A glycine, with no side chain to cover its backbone, lies between an isoleucine and a serine in a strand of the target, a YtkA-like domain-containing protein from Solibacillus. The site around it mixes hydrophobic and acidic residues, and the binder is an antibody Fv. All structures and binding effects described here, however plausible, are computed rather than measured.

Target: MKRLLLTVLLLTGCSAQANETLDVTLNASKSELEAFEPVTITATVMYNGKPIQNDVEIEFELINPTGNAIGSVTPDTSGDGKYAIETSFDGTGIYKVISHVSYGQLHEMPEIEVKLK

Starting design: VH: EVQLVESGGGLVQPGGSLRLSCAASGFNARMAYMNWVRQAPGKGLEWVGEIQASYRDSTTHYAESVKGRFTISRDDSKNSLYLQMNSLKTEDTAVYYCARLQPPLLVKRTKKPQKDPWGQGTTVTVSS VL: DIVMTQTPLSLSVTPGQPASISCKSSQSLENSFGDSSLNWVLQKPGQSPQRLIYEASNRDSGVPDRFSGSGSGTDFTLKISRVEAEDVGVYYCMQTWGLPTFGQGTKLEIK

The predicted pose of the binder on its target:
Amino acid sequence: MKRLLLTVLLLTGCSAQANETLDVTLNASKSELEAFEPVTITATVMYNGKPIQNDVEIEFELINPTGNAIGSVTPDTSGDGKYAIETSFDGTGIYKVISHVSYGQLHEMPEIEVKLK
Amino acid sequence: EVQLVESGGGLVQPGGSLRLSCAASGFNARMAYMNWVRQAPGKGLEWVGEIQASYRDSTTHYAESVKGRFTISRDDSKNSLYLQMNSLKTEDTAVYYCARLQPPLLVKRTKKPQKDPWGQGTTVTVSS
Amino acid sequence: DIVMTQTPLSLSVTPGQPASISCKSSQSLENSFGDSSLNWVLQKPGQSPQRLIYEASNRDSGVPDRFSGSGSGTDFTLKISRVEAEDVGVYYCMQTWGLPTFGQGTKLEIK
Repeated sequence: MKRLLLTVLLLTGCSAQANETLDVTLNASKSELEAFEPVTITATVMYNGKPIQNDVEIEFELINPTGNAIGSVTPDTSGDGKYAIETSFDGTGIYKVISHVSYGQLHEMPEIEVKLK
Repeated sequence: EVQLVESGGGLVQPGGSLRLSCAASGFNARMAYMNWVRQAPGKGLEWVGEIQASYRDSTTHYAESVKGRFTISRDDSKNSLYLQMNSLKTEDTAVYYCARLQPPLLVKRTKKPQKDPWGQGTTVTVSS
Repeated sequence: DIVMTQTPLSLSVTPGQPASISCKSSQSLENSFGDSSLNWVLQKPGQSPQRLIYEASNRDSGVPDRFSGSGSGTDFTLKISRVEAEDVGVYYCMQTWGLPTFGQGTKLEIK
């Protein structure tokens, strides 16, 4: 058995623009709720590993268990790249919260599920 | 600064067509529910239609009075929306505004909604 | 469509006097949280409309506190405690429970 591994050094040309990353993580203060119970949903927005507060466009979209949009909410910012809403839901089933984030040409839309009993 | 600027109004004959533009600045129009509202001379405000955010597949809805004749679209690269008006009637004579209006909210809101910016309007006259 | 009915359609007010505008909807605008999707919008002469009140009773930023909204469900009121010259224009109620619809408008003039 002869394995000749030609280590081709893939010279990937990385431009400064190609190295830009927008990372958004979404968290809920509680993942299972009763109807009308308050919950806080927080997005943490990082650009190239650093939290950002300026020039970020962000909306939280709320989706009911049948897939219908039931709200679009602009979050408040508490600093350090954190954007949050406090809300509650009146039904049962699996709700989705989608954070729509734009920073220049970069877009991210992480989502999280919240279960209503 | 959030702004909306309409353009493309003018004089057109009945049965004609006209395309209105609305340029948005200070916010990303693809992230918003955008609306056209009109006001006939000496009359009140009348909602014409909406285009939903792109994450809602840019779904459109229209007032019954314009359905089938008017089409709303958005060009995300220009941060602009359009109103294509076909088969125009004299009763379509109005000042046309674009506006960002908040969609229905069926959850508890604990923070103030965003402002509802309106453009300055563009005049459409449909006359023989 | 949700029909919005305003009364009166015209007001002529001496400066410093109060004004009151009624708006009625053909169906409830109230959600299960008790919030009503009713807005008050002012169009000053030669200007674009601007929102004054959202969710029936909440003033937008920069709106003077002489403006107050009240009501819920189907019956809503906008009050101006002391009318000033800058308050002239046409006032609309607008619902956003469904696809937006407006009242007929109330023209406020200074006597």

Binder residues carry H: (heavy chain) or L: (light chain), and target residues have no prefix. Numbering is sequential along each chain.

## Candidate 1: H:Thr110 and H:Lys111

Glutamine goes in place of H:Thr110, which hydrogen-bonds to the Glu86 backbone, and aspartate in place of H:Lys111, which forms a salt bridge with Asp76. In this variant, predicted recognition of the target is far poorer than at the start. No reliable pose emerges. Repulsion from Asp76 is plausible, but either mutation could be responsible.

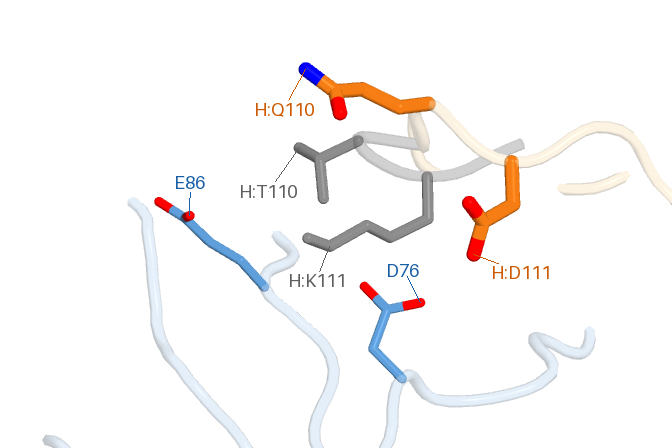
Glutamine in place of H:Thr110 and aspartate in place of H:Lys111, with old side chains gray, new ones orange, and target residues Asp76 and Glu86 blue. Dashes in these pictures mark polar contacts in a single prediction; a bond that most other predictions lack is treated as absent in the text.

## Candidate 2: H:Leu106 and L:Phe33

Asparagine goes in place of H:Leu106, which packs against Ile70 and pairs with its backbone, and tyrosine in place of L:Phe33, which nestles among Phe36, Ser88, Phe89 and Asp90. Relative to the running best, the pair seems to strongly disfavor modelled complex formation. The pose is uncertain, though added polarity may suit these hydrophobic neighbors poorly.

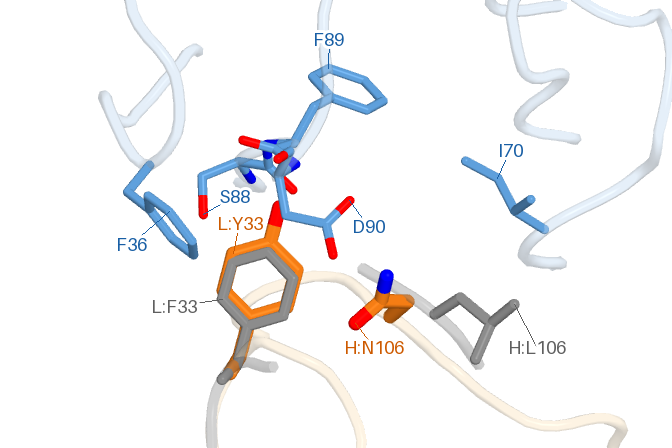
Asparagine in place of H:Leu106 and tyrosine in place of L:Phe33, laid onto the earlier pose with Ile70, Phe36 and Phe89.

## Candidate 3: H:Arg109

Valine goes in place of H:Arg109, a CDR-H3 residue with no lasting target contact. This variant is predicted to bind far more tightly and becomes the running best.

The valine rests against Val73 and Ile85, while H:Lys108 and H:Thr110 pair their backbones with Ser88 and Glu86. Beta-branched residues favor extended backbones, so valine probably helps this stretch lie alongside the target strand while covering a hydrophobic patch. The H:Lys111 salt bridge disappears, suggesting that it is dispensable.

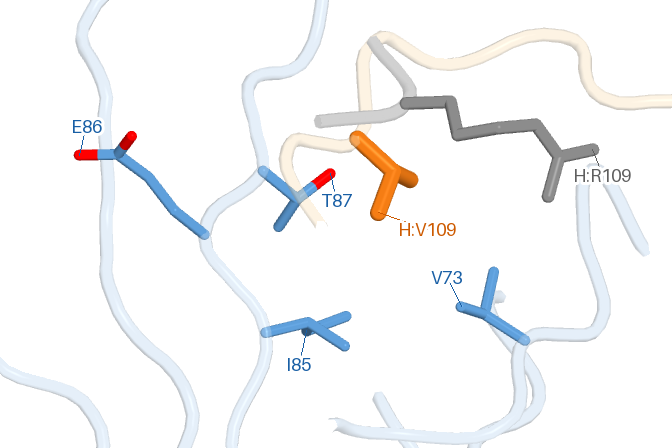
Valine in place of H:Arg109, with Val73 and Ile85.

## Candidate 4: H:Arg56

Tryptophan goes in place of H:Arg56, the CDR-H2 salt-bridge partner of Glu61. According to the prediction, this variant binds far worse than the running best. The ring reaches Ala69, but that contact apparently cannot replace the charge pair.

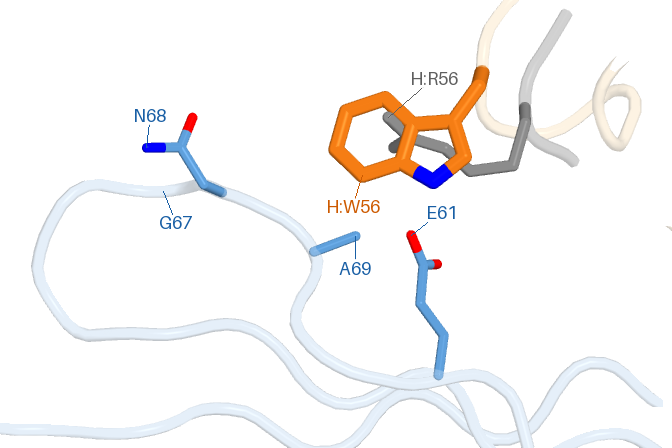
Tryptophan in place of H:Arg56, with Glu61 and Ala69.

## Candidate 5: L:Phe33

Proline goes in place of L:Phe33, the CDR-L1 ring lying against Phe36 and Ser88 through Asp90. In this variant, computed recognition is far poorer. Proline finds no stable contact, and both the L:Ser32 hydrogen bond to Asp90 and the H:Arg56 salt bridge vanish. The phenyl ring probably steadies the wider interface.

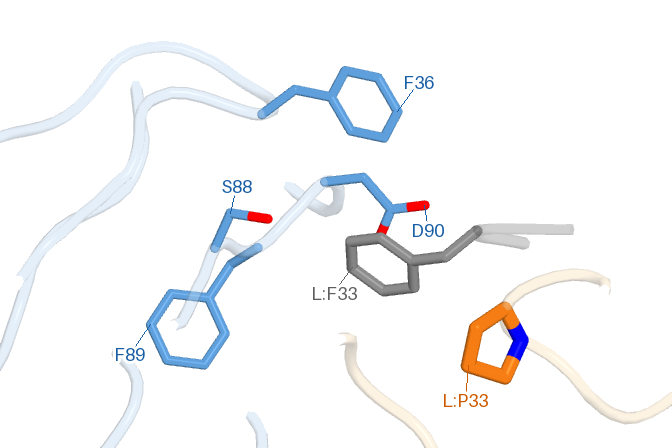
Proline in place of L:Phe33, with Phe36, Ser88, Phe89 and Asp90.

## Candidate 6: H:Met31 and H:Tyr55

Serine goes in place of H:Met31, which covers Glu57 through Glu59 and His100. Glutamine goes in place of H:Tyr55, which touches Glu59, Glu61 and His100 and hydrogen-bonds to Ser72. Relative to the running best, the pair is expected to disfavor complex formation. Serine only grazes Glu59, and glutamine keeps just Glu61 and His100, so reduced coverage at either position could explain the loss.

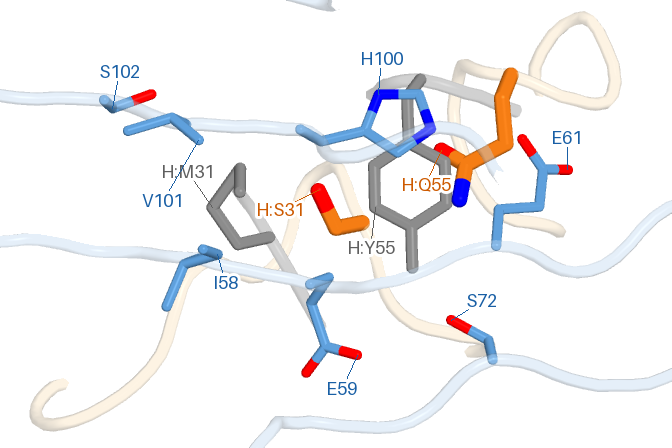
Serine in place of H:Met31 and glutamine in place of H:Tyr55, with Glu59, Glu61, Ser72 and His100.

## Candidate 7: H:Tyr33 and L:Gly98

Tryptophan goes in place of H:Tyr33, which brushes Ser72, and aspartate in place of L:Gly98, which has no persistent contact. As modelled, this variant may well bind more tightly, and both mutations join the running best. Neither new residue gains a contact, while H:Tyr55 settles against Ser72 and H:Val107 leaves Phe89. These shifts do not clearly explain the gain.

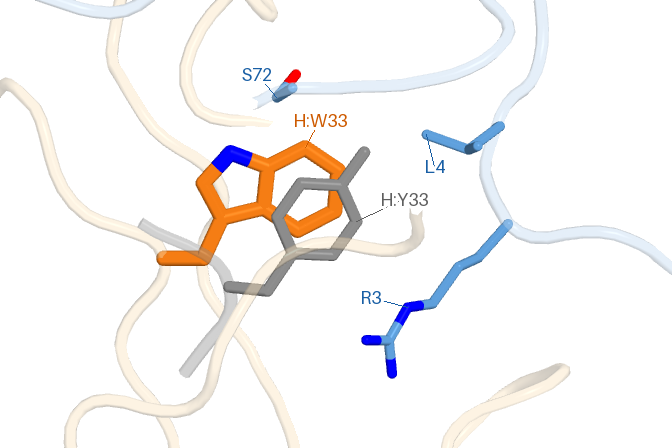
Tryptophan in place of H:Tyr33, with Arg3, Leu4 and Ser72.

## Candidate 8: H:Leu105 and H:Thr110

Proline goes in place of H:Leu105, which lies over Gly71, and aspartate in place of H:Thr110, whose backbone pairs with Glu86. According to the prediction, this variant binds far worse than the running best. Proline merely skims Ile70 and Gly71. Aspartate keeps the backbone bond but brings its negative charge close to Glu86, and H:Val109 loses Ile85. Repulsion and looser packing may both contribute.

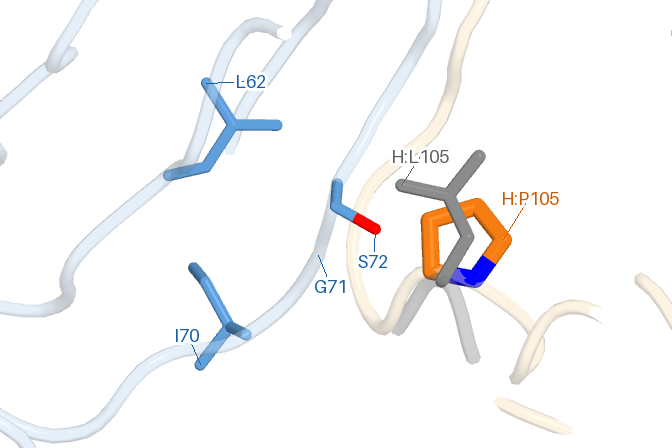
Proline in place of H:Leu105, with Ile70 and Gly71.

## Candidate 9: H:Tyr55 and H:Asp57

Leucine goes in place of H:Tyr55, which spans Glu59, Glu61, Ser72 and His100, and threonine in place of H:Asp57, which lacks a regular target partner. In this variant, predicted recognition is far poorer. Leucine keeps all those neighbors except Ser72, which H:Pro103 also loses. Tyrosine's reach may matter, though an effect of the threonine cannot be excluded.

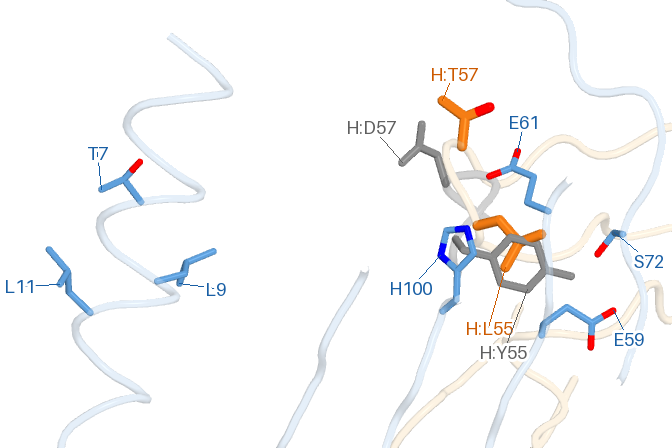
Leucine in place of H:Tyr55 and threonine in place of H:Asp57, with Glu59, Glu61, Ser72 and His100.

## Candidate 10: H:Pro104 and H:Lys111

Methionine goes in place of both H:Pro104, whose backbone pairs with Ser72, and H:Lys111, which runs along Val73 through Pro75 and hydrogen-bonds to the Thr74 backbone. Relative to the running best, the pair seems to disfavor modelled complex formation. Both methionines make only glancing contact, and those hydrogen bonds are lost. Proline's rigidity or lysine's ability to donate a hydrogen bond may be what is missing.

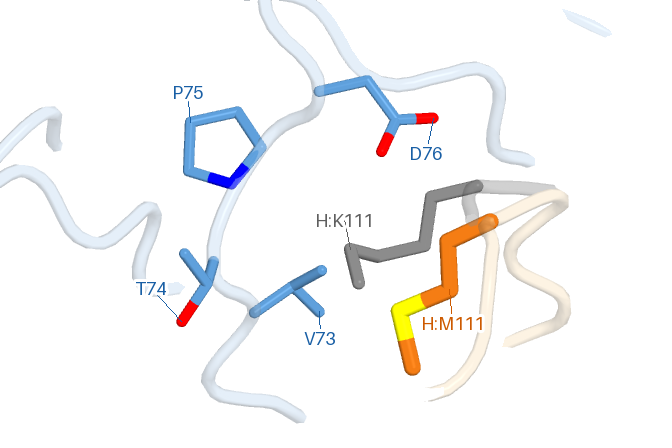
Methionine in place of H:Lys111, with Val73 through Asp76.

## Candidate 11: H:Lys111 and L:Trp97

Histidine goes in place of H:Lys111, again beside Val73 through Pro75, and aspartate in place of L:Trp97, which makes no sustained contact. By prediction, this variant may well bind about as tightly as the running best, which stays unchanged. Histidine touches Val73 and keeps the bond to the Thr74 backbone, suggesting that hydrogen bonding matters more here than a full positive charge.

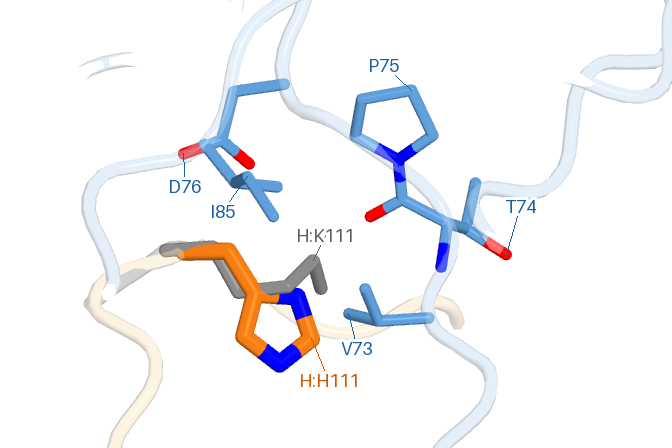
Histidine in place of H:Lys111, with Val73 and Thr74.

## Candidate 12: H:Asn28 and H:Ala29

In CDR-H1, serine goes in place of H:Asn28, which touches Glu57, and phenylalanine in place of H:Ala29, which has no lasting contact. According to the prediction, this variant binds better, and it becomes the running best.

Serine hydrogen-bonds to Glu57, which phenylalanine only brushes. H:Arg30 trades a hydrogen bond with Ser102 for a salt bridge with Glu57, and H:Met31 gains Val101. The loop probably fits better around the glutamate, although neither mutation can be credited alone.

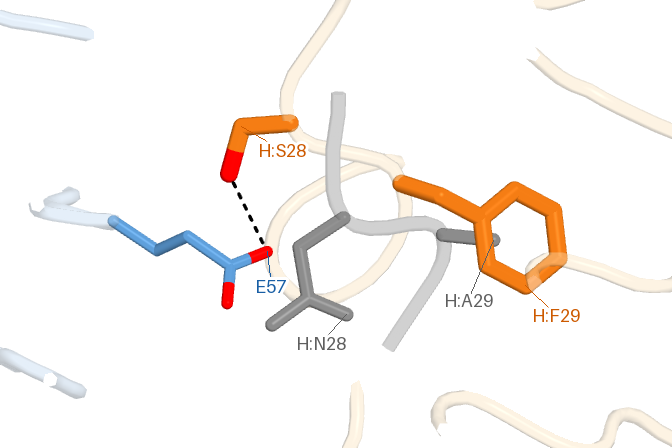
Serine in place of H:Asn28 and phenylalanine in place of H:Ala29, with Glu57.

## Candidate 13: H:Leu105 and H:Leu106

Proline goes in place of H:Leu105, over Gly71, and glycine in place of H:Leu106, the packing and backbone partner of Ile70. In this variant, computed recognition is poorer. Both new residues touch the strand only lightly, and the backbone bonds to Ile70 and Ser72 disappear. Proline restricts a backbone while glycine loosens it, and either could upset strand pairing.

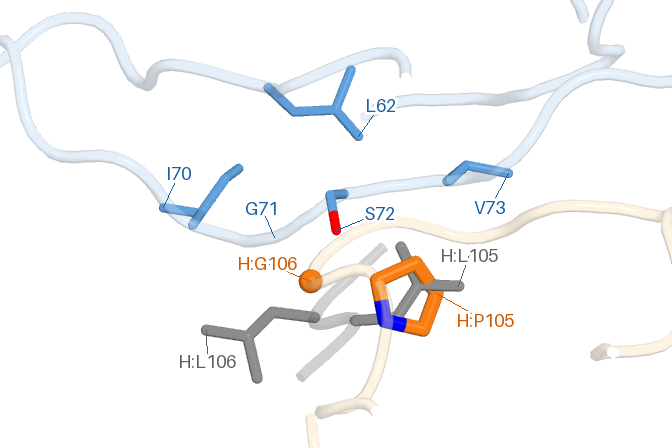
Proline in place of H:Leu105 and glycine in place of H:Leu106, with Ile70 through Val73.

## Candidate 14: H:Leu105

Serine alone goes in place of H:Leu105, which covers Gly71. Relative to the running best, this mutation is expected to disfavor complex formation. Serine scarcely reaches Ile70 and Gly71, and H:Pro104 loses its backbone bond to Ser72. Leucine's bulk probably fills the space above the glycine and supports the neighboring backbone.

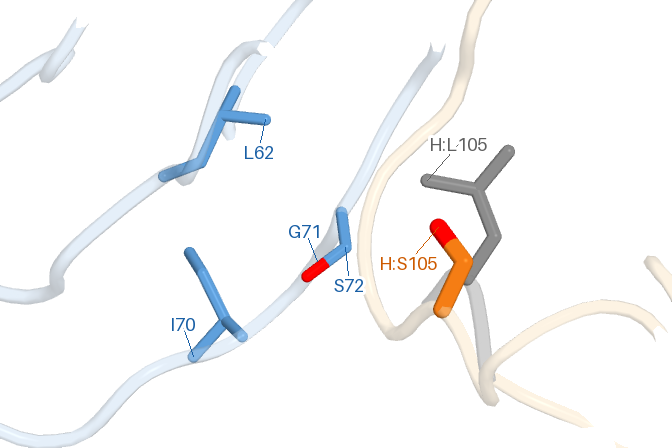
Serine in place of H:Leu105, with Ile70, Gly71 and Ser72.

## Candidate 15: H:Tyr55 and H:Leu105

Glutamine goes in place of H:Tyr55, which bonds to Ser72 and touches Glu59, Glu61 and His100, and methionine in place of H:Leu105, over Gly71. As modelled, this variant may well bind far less tightly than the running best. The pose shifts, glutamine retains only Glu61, and H:Ser28 loses Glu57. Methionine still covers Gly71, so losing tyrosine is the likelier cause, though it is not tested alone.

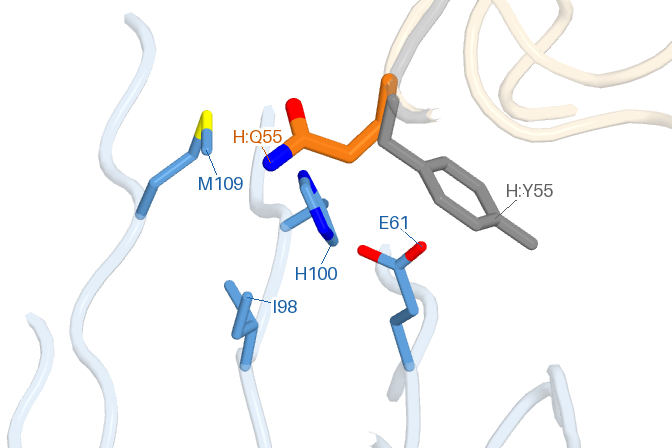
Glutamine in place of H:Tyr55, with Glu61 and His100 and the old binder laid onto the new pose.

## Candidate 16: H:Val109

Leucine goes in place of H:Val109, which sits against Val73 and Ile85. According to the prediction, this variant binds worse than the running best. Leucine keeps both partners and adds Thr87, but H:Leu105 leaves Gly71, and the bonds from H:Pro104 to Ser72 and H:Lys112 to Asp76 are lost. The larger side chain seems to fit at the expense of the surrounding loop.

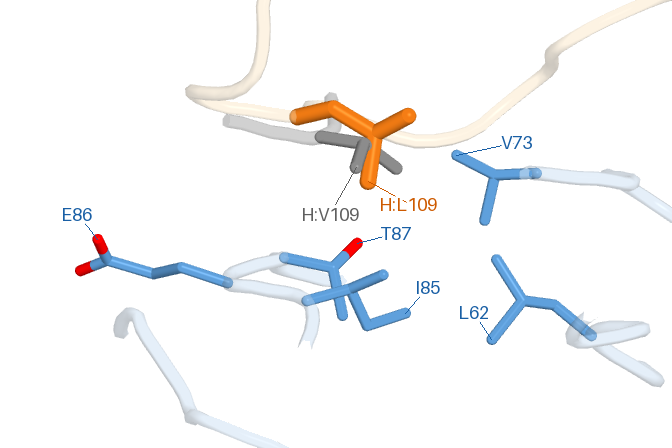
Leucine in place of H:Val109, with Val73, Ile85 and Thr87.

## The resulting design

Candidate 12 is the overall best and is predicted to bind far better than the start. It carries the new residues H:Ser28, H:Phe29, H:Trp33, H:Val109 and L:Asp98.

Final design: VH: EVQLVESGGGLVQPGGSLRLSCAASGFSFRMAWMNWVRQAPGKGLEWVGEIQASYRDSTTHYAESVKGRFTISRDDSKNSLYLQMNSLKTEDTAVYYCARLQPPLLVKVTKKPQKDPWGQGTTVTVSS VL: DIVMTQTPLSLSVTPGQPASISCKSSQSLENSFGDSSLNWVLQKPGQSPQRLIYEASNRDSGVPDRFSGSGSGTDFTLKISRVEAEDVGVYYCMQTWDLPTFGQGTKLEIK

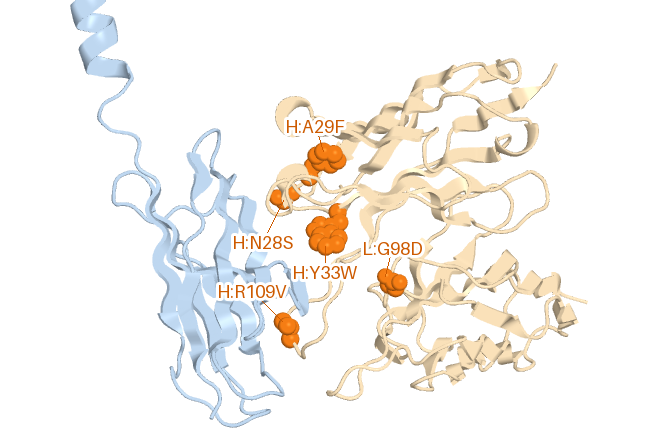
The whole final complex, with the target pale blue, the binder pale orange, and side chains that differ from the start as orange spheres.

## What this target wants

The predictions favor a CDR-H3 that pairs its backbone with Ile70, Ser72, Glu86 and Ser88, with compact, hydrophobic H:Val109 against Val73 and Ile85 and bulkier H:Leu105 over Gly71. A hydrogen-bond donor, lysine or histidine, appears to suit position H:111.

Around that loop, they favor the positive charge of H:Arg56 at Glu61 and the phenyl ring of L:Phe33 against Phe36 and Phe89. Paired mutations give less direct support to H:Tyr55 reaching Ser72, long H:Met31 covering Glu59 and His100, and small, polar H:Ser28 beside Glu57.

They disfavor enlarging H:Val109, shrinking H:Leu105, or giving up H:Arg56 or L:Phe33. More tentatively, they argue against acidic side chains beside Asp76 or Glu86, and against proline in place of H:Leu105 or glycine in place of H:Leu106.